How can a small protein grip a surface that mixes an exposed tryptophan, the start of a helix, a strand edge and several positive charges? Each calls for different chemistry, and one fold must supply it all. That is the problem posed by this site on a thioredoxin-related protein from Salinibacter ruber.

The target sequence is MADSTGRFVMVAVYAPWCGWCHKMKDDVYSSTEVRQCLAKNFVTTRLNRDDTDTVYQYQGRRLTPRKLAATFRAEGVPTTVLLSPRGGYVMHLSGFIGPTRLRSLLAYVSTRAYRSVPYEEFRPGATNCDDRLRRRPD

The starting minibinder, 84 residues long, is SSAREEYERYAEAEKQEDIEMVEFAIEEMKKAGVSDKKIQELTRALEALKKAPATDPAAADRVKAVMKKLGIPNPGGVSVRVND

Co-folded model of the target and the binder:
């Protein structure tokens, strides 16, 4: 789960029956700009909340997918979970999120802006999740 | 200014993504046999969103409120906790 290269982790919590999860895959994760942001600063993984056969090791605990999702505060699907490079919970967003908003969320985390700026005040750079926008226009 | 132009581009992209999300939700409601009253409520909010400027949050907020009322997943508040 944790990435020794210092990159953040994005966990896409889903279930096979979930129509909104399929729309995320088809319309959001396929976006070139989202993929570029993820490739640069994140290790990505998917978590099937309804999988009853897998046991995960997470920070010294053995967890089923449902329990791991609950540990990430992911109570429904789809949920986007963002973890620090060492695997600690940073934040999550419940529900469908489009590619432009997802790119903003990824930049908010990868630039570490979440340590100092409320998300509502944050804007990403035009083409790159590593850039932070200047203050909002008047 | 270039900062204002960039903000407006993001707002327009977000508006278009909201439109597509709501259109998908309406189609899923129709397939599921959801009442015409509920579908019409969301459709009216969608039409208002399409007409509003992308930089005006009122129409987008109304769409999100209707979707929440109807139990449809949408972008919610962001929860942040630093664990490092």

All structures and effects described here are computed by a structural model, so they are plausible but untested predictions. Each step makes replacements in the reference, the best design so far, which is initially the starting design.

What does F24A, in the binder's first helix, do? The variant ranks lower. Phe24 rests against the target's Trp20 and Lys23, which alanine hardly reaches, so the ring probably supplies useful nonpolar contact.

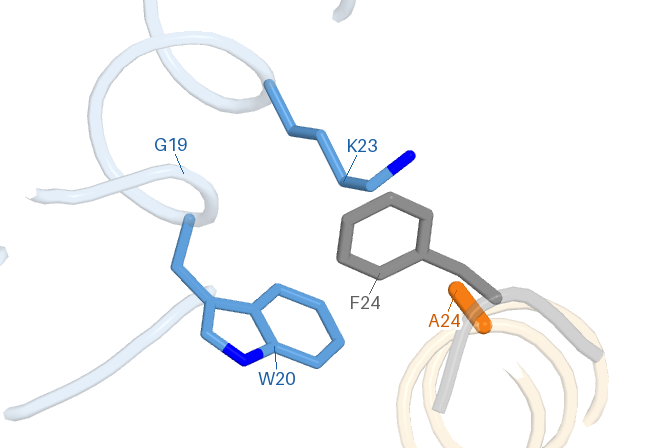
F24A near the target's Gly19, Trp20 and Lys23, with the old side chain gray, the new one orange and target residues blue. Only one of the repeated predictions is pictured each time, with dashes for its possible hydrogen bonds; the text counts only contacts that most of the models share.

How does E17Y/P73F/S79D fare, spanning the first helix, a loop and the strand? Predicted binding is greatly reduced. In the reference, binder Glu17 hydrogen-bonds to the backbone and side chain of target Thr100, Pro73 touches target Trp20, and Ser79 pairs its backbone with target His92. The variant cannot be placed reliably, and no single replacement can be blamed.

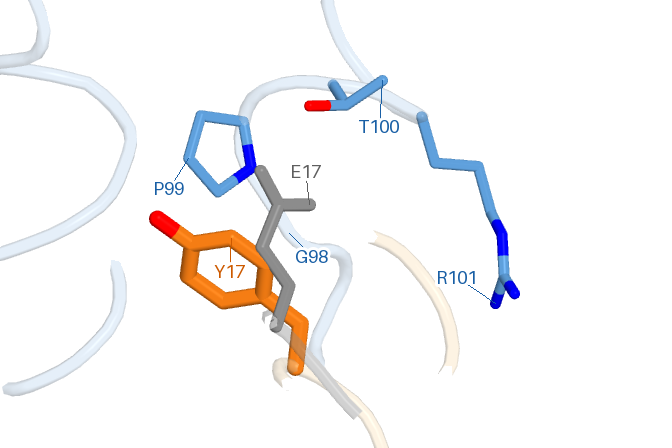
E17Y beside the target's Gly98, Pro99, Thr100 and Arg101.

What if Y7F removes a hydroxyl from the first helix? Predicted binding is essentially unchanged. Binder residues 7 and 4 both lose contact with the target's Pro137, which suggests that this contact matters little.

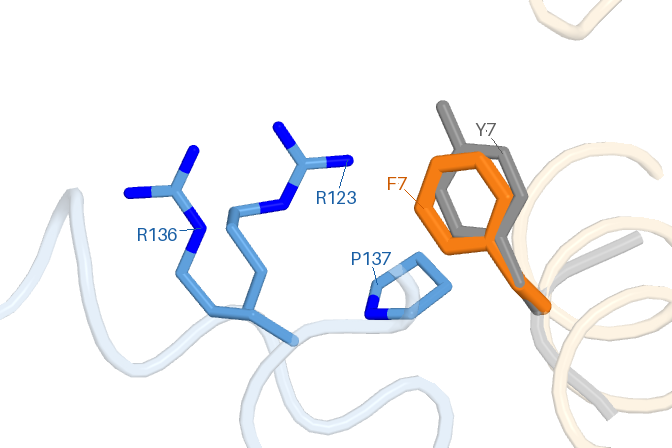
Y7F near the target's Arg123, Arg136 and Pro137.

What follows from Y10T/E17Y/V80M? The design ranks far lower, with no dependable binding position. Binder Tyr10 originally lies against target Thr100 and Pro124, and Val80 against target Met91. Tyrosine at 17 is a suspect, since it cannot mimic a carboxylate, but it is not tested alone.

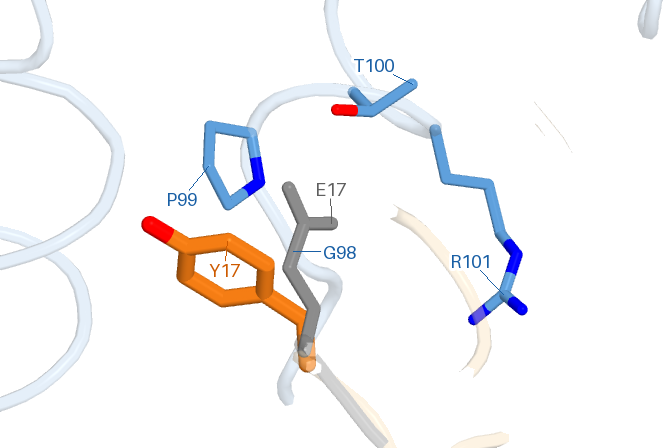
E17Y with target residues Gly98 to Arg101.

Does Y10L, in the first helix, make a difference? The ranking stays about level. Leucine keeps the contact with the target's Thr100 and gives up Pro124, so an aromatic ring seems unnecessary here.

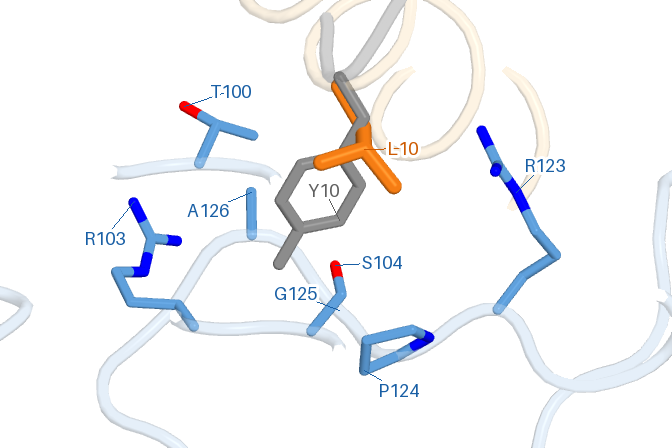
Y10L near the target's Thr100, Ser104 and Pro124.

What happens with A25F, further along that helix? The predicted effect is strongly negative. Binder Ala25 sits against the target's Trp20, and with phenylalanine the model finds no convincing complex. A space that suits a methyl group probably cannot hold a ring.

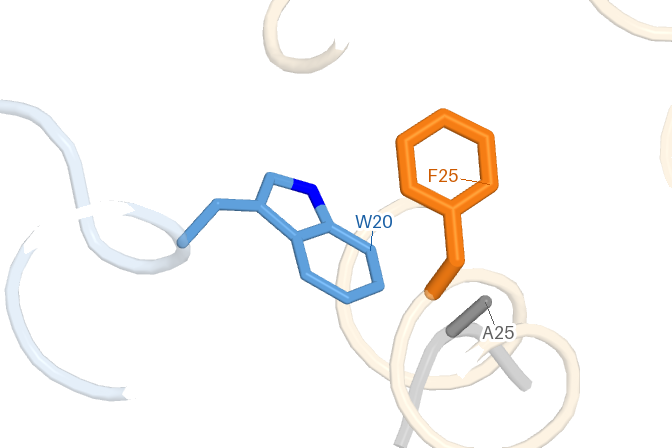
A25F beside the target's Trp20.

How does A25M/P73E/S79V compare? It is far inferior by the score, and its placement is uncertain. It changes two binder residues that touch target Trp20, plus the one paired with target His92. Crowding at 25 would fit the previous step, though the other replacements may contribute.

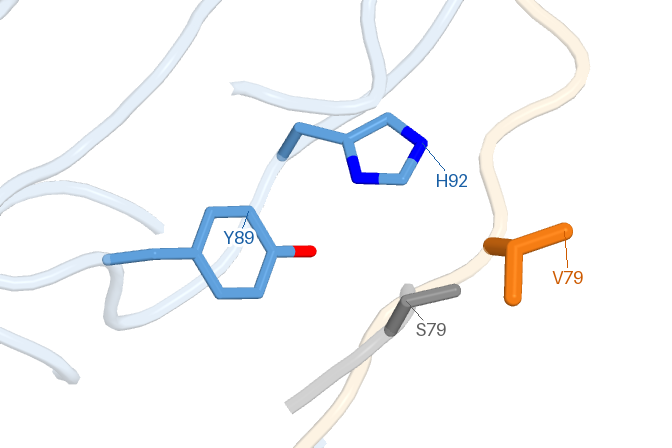
S79V near the target's Tyr89 and His92, with the variant laid onto the earlier design's pose.

What does G76P do in the loop before the binder's strand? The variant is predicted to bind worse. Glycine only grazes target Leu93 and Ser94, and proline only grazes Ser94 and Phe96, while binder Arg4 gains a hydrogen bond to target Asp138. These contacts do not explain the loss; proline may restrict the loop unfavorably.

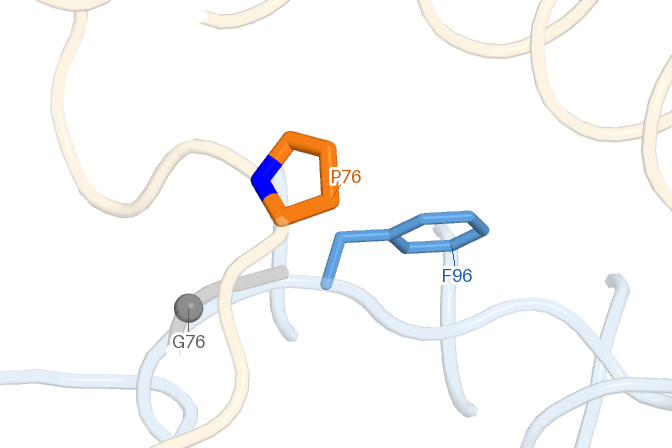
G76P near the target's Phe96, with the old binder laid onto the new pose.

What about E6Y/E14Q/E17I, all in the first helix? The design ranks far lower and has no trustworthy pose. The binder gives up three carboxylates: Glu6, hydrogen-bonded to the backbone of target Ala126; Glu14, beside target Thr100 and Arg101; and Glu17. Isoleucine cannot reproduce the side-chain hydrogen bonds of Glu17, which may be part of the cost.

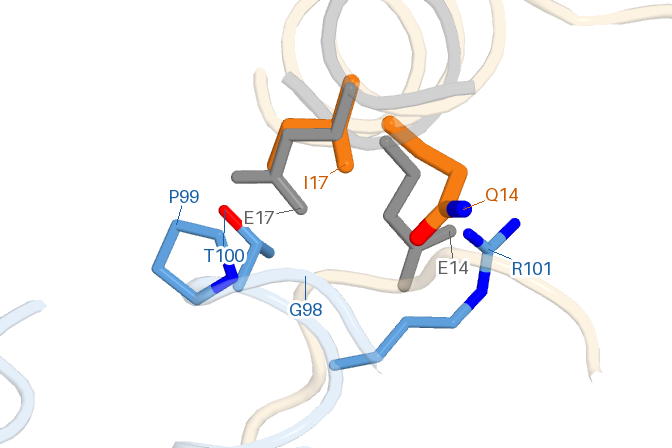
E17I and E14Q near target residues Gly98 to Arg101, with the variant laid onto the earlier design's pose.

Where does E6S/F24D/P75Q lead? Predicted binding is sharply reduced. Binder Ser6 loses the bond to target Ala126, Asp24 leaves target Trp20 and only brushes Lys23, and loop residue 75 stays marginal. Losing the ring at 24 is a likely contributor, given F24A.

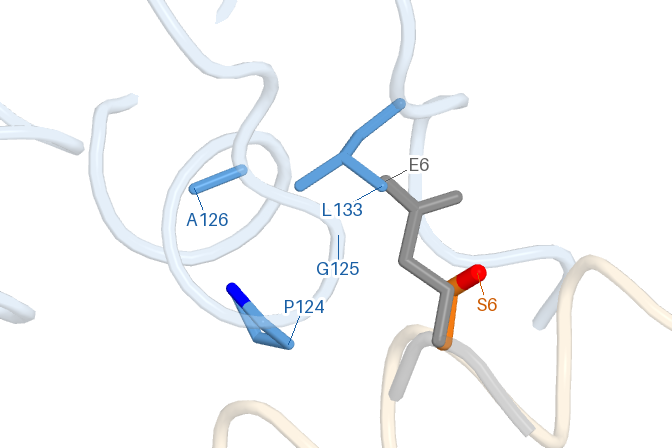
E6S near the target's Pro124, Gly125 and Ala126.

How does E14G/A25G/V80Y turn out? It ranks about the same. The binder's new glycines hardly touch target Arg101 and Trp20, Tyr80 keeps the contact with target Met91, and binder Phe24 gains one with target Gly19. In this combination, a smaller residue at 25 and a larger one at 80 are tolerated.

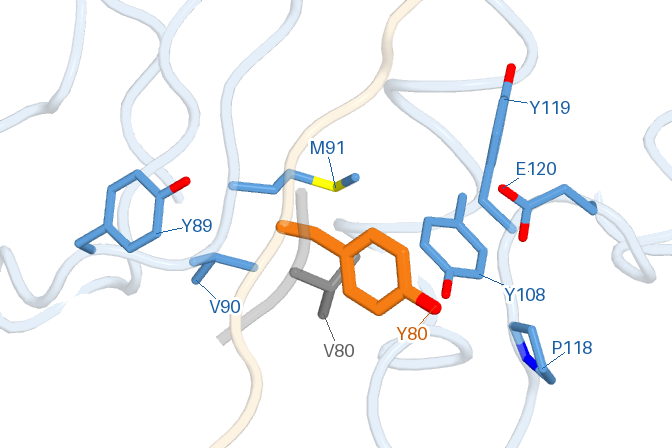
V80Y near the target's Met91, Tyr108 and Tyr119.

What comes of A13I/A25L/P73V? The predicted effect is large and negative, and no reliable complex emerges. Binder Ala13 normally meets target Thr100, while Ala25 and Pro73 meet target Trp20. Added bulk at these close contacts could be responsible, although the replacements cannot be separated.

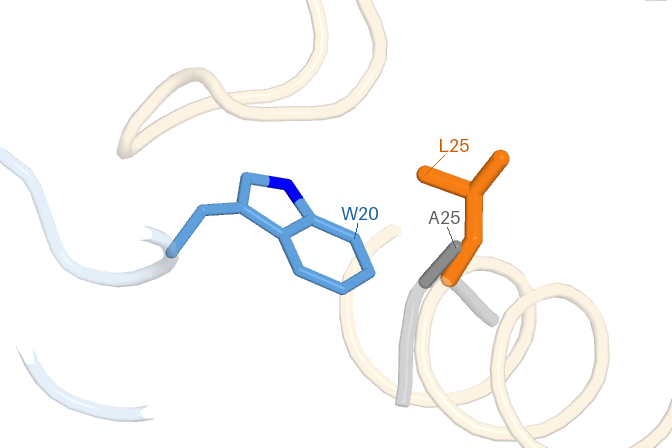
A25L beside the target's Trp20.

Does R4A, early in the first helix, matter? Predicted binding holds roughly steady. Binder residues 4 and 7 again let go of the target's Pro137, further evidence that this contact is dispensable.

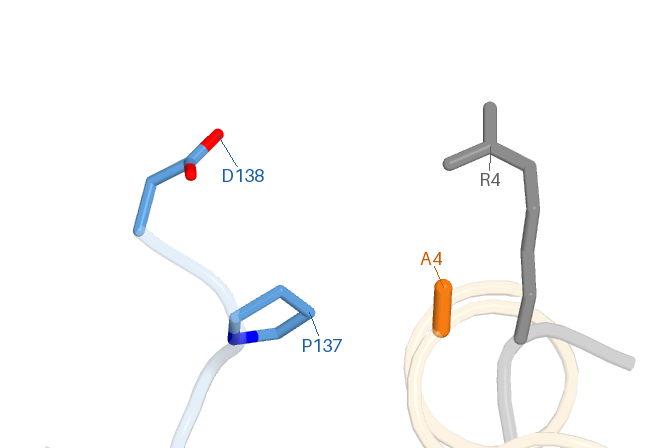
R4A near the target's Pro137 and Asp138.

What is the effect of E17A/D18L/K64Q, in the first and third helices? The variant is far inferior by the score, with no credible placement. Replacing binder Lys64 removes a positive charge near target Arg101, but the other replacements remove Asp18's salt bridge to that arginine and Glu17's grip on target Thr100. Those losses plausibly outweigh any relief.

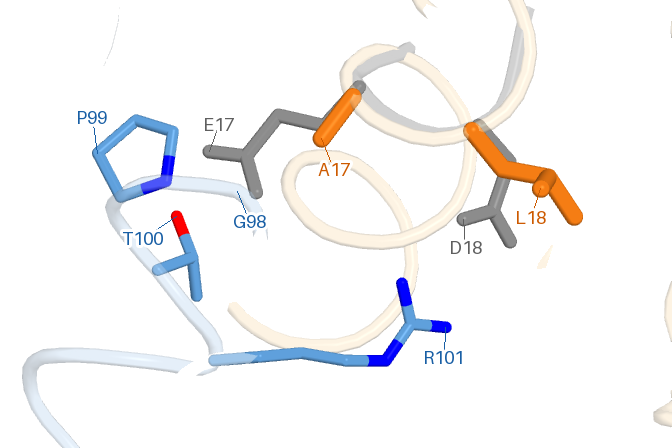
E17A and D18L near the target's Thr100 and Arg101, with the variant laid onto the earlier design's pose.

What does S2E change, at the binder's N-terminal end? The predicted effect is about neutral. Neither serine nor glutamate makes lasting contact with the target, so the new charge apparently finds no partner.

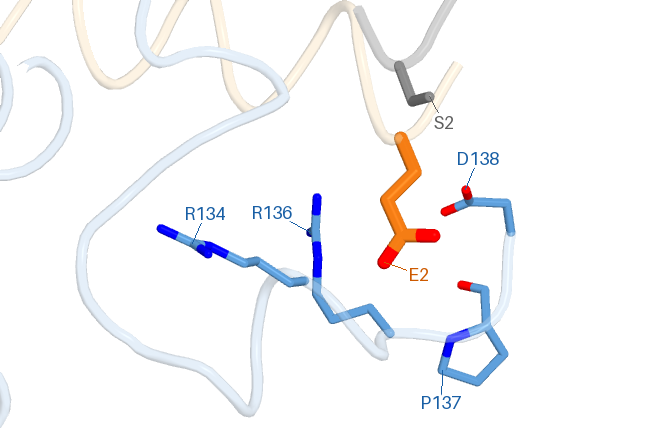
S2E with the target's Arg134, Arg136, Pro137 and Asp138.

And V82E, in the loop after the binder's strand? The ranking hardly moves. Valine's contact with target Tyr114 disappears, as do the binder's contacts with target Pro137 and that of binder Asn83 with target Tyr89. All appear to be peripheral.

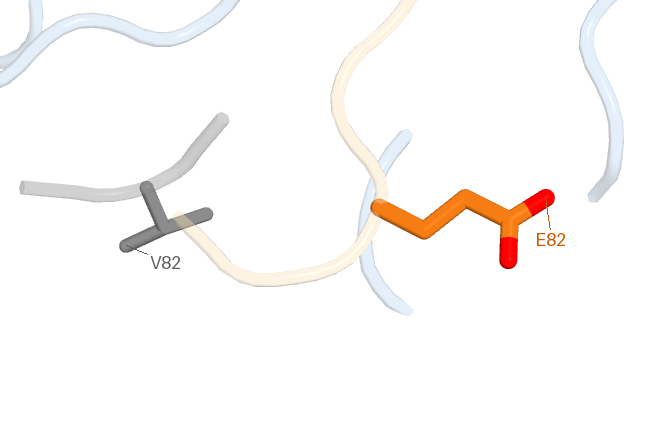
V82E, with the old binder laid onto the new pose and no target residue close enough to draw.

What happens when E17D shortens an acidic side chain in the first helix? Predicted binding is improved, and this design becomes the reference. Binder Asp17 keeps both hydrogen bonds to target Thr100 and still lies against Gly98 and Pro99, though it no longer packs against Thr100. Carboxylates suit the exposed backbone NH groups at the start of a helix, and the shorter one may hold that position with less flexibility or strain.

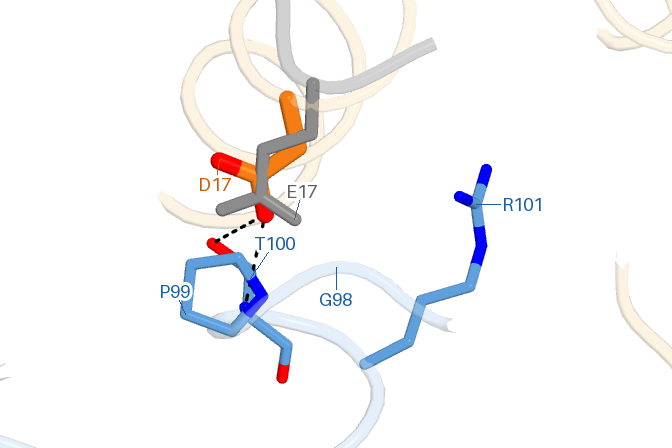
E17D beside the target's Gly98, Pro99, Thr100 and Arg101.

How does E6I/Y10R/G76E fare on this new reference? It ranks higher and is carried forward. Binder Ile6 covers target Ala126 as well as Gly125. Arg10 trades tyrosine's contact with target Thr100 for a hydrogen bond to Ser104 and packing against Pro124. Glu76 only skims target Ser94, and binder Ser79 loses its backbone bond to target His92. The gain belongs to the replacements as a group.

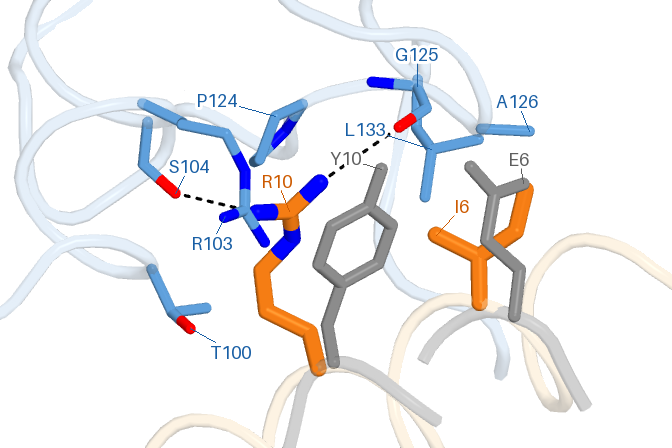
Y10R and E6I near the target's Ser104, Pro124, Gly125 and Ala126.

What does R10L then do? The variant is predicted to bind worse, so the reference stays. Leucine still touches target Pro124 but cannot hydrogen-bond to Ser104, and binder Glu14 loses its salt bridge to target Arg101. Since leucine earlier matched tyrosine, arginine's polar tip probably offers something that neither provides.

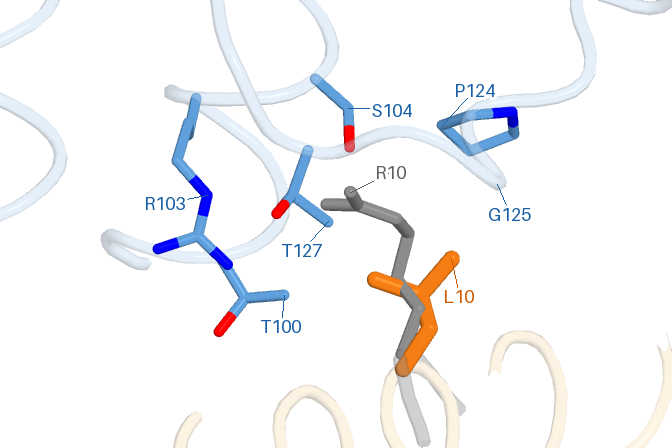
R10L near the target's Thr100, Ser104 and Pro124.

The best design overall carries E6I/Y10R/E17D/G76E. It ranks far higher than the start, and its interface is modelled with confidence.

Its sequence is SSAREIYERRAEAEKQDDIEMVEFAIEEMKKAGVSDKKIQELTRALEALKKAPATDPAAADRVKAVMKKLGIPNPEGVSVRVND

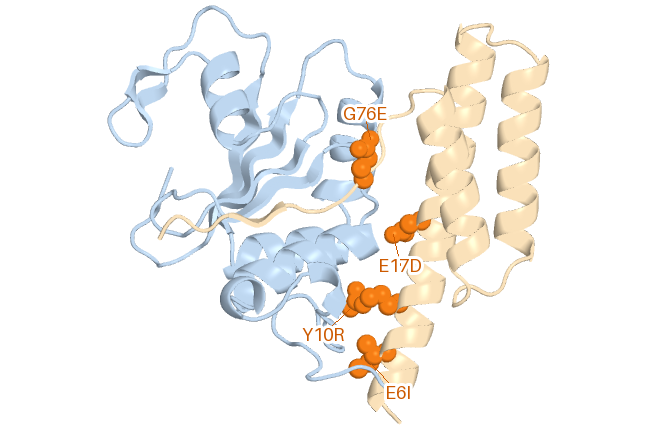
The final complex, with the target pale blue, the binder pale orange and side chains that differ from the start as orange spheres.

So what does this target want? The predictions favor a short carboxylate at binder position 17, bonded to target Thr100, and arginine at 10, reaching target Ser104. Binder Glu14 and Asp18 form salt bridges with target Arg101, though Glu14 can be lost in at least one combination.

Around target Trp20, the predictions favor a ring at binder position 24 and a small residue at 25, with Met21, Met67, Ile72 and Pro73 completing the nonpolar surroundings. Binder Val78 and Val80 cover target Met91, and Arg81 pairs its backbone with target Val90, although the value of these contacts is not isolated. Binder positions 2, 4, 7 and 82 tolerate the replacements tried.

The choices to avoid are bulk at binder position 25, loss of the ring at 24 and proline at 76. Removing the carboxylate at 17 also looks risky: every such variant ranks far lower, though each carries other replacements too.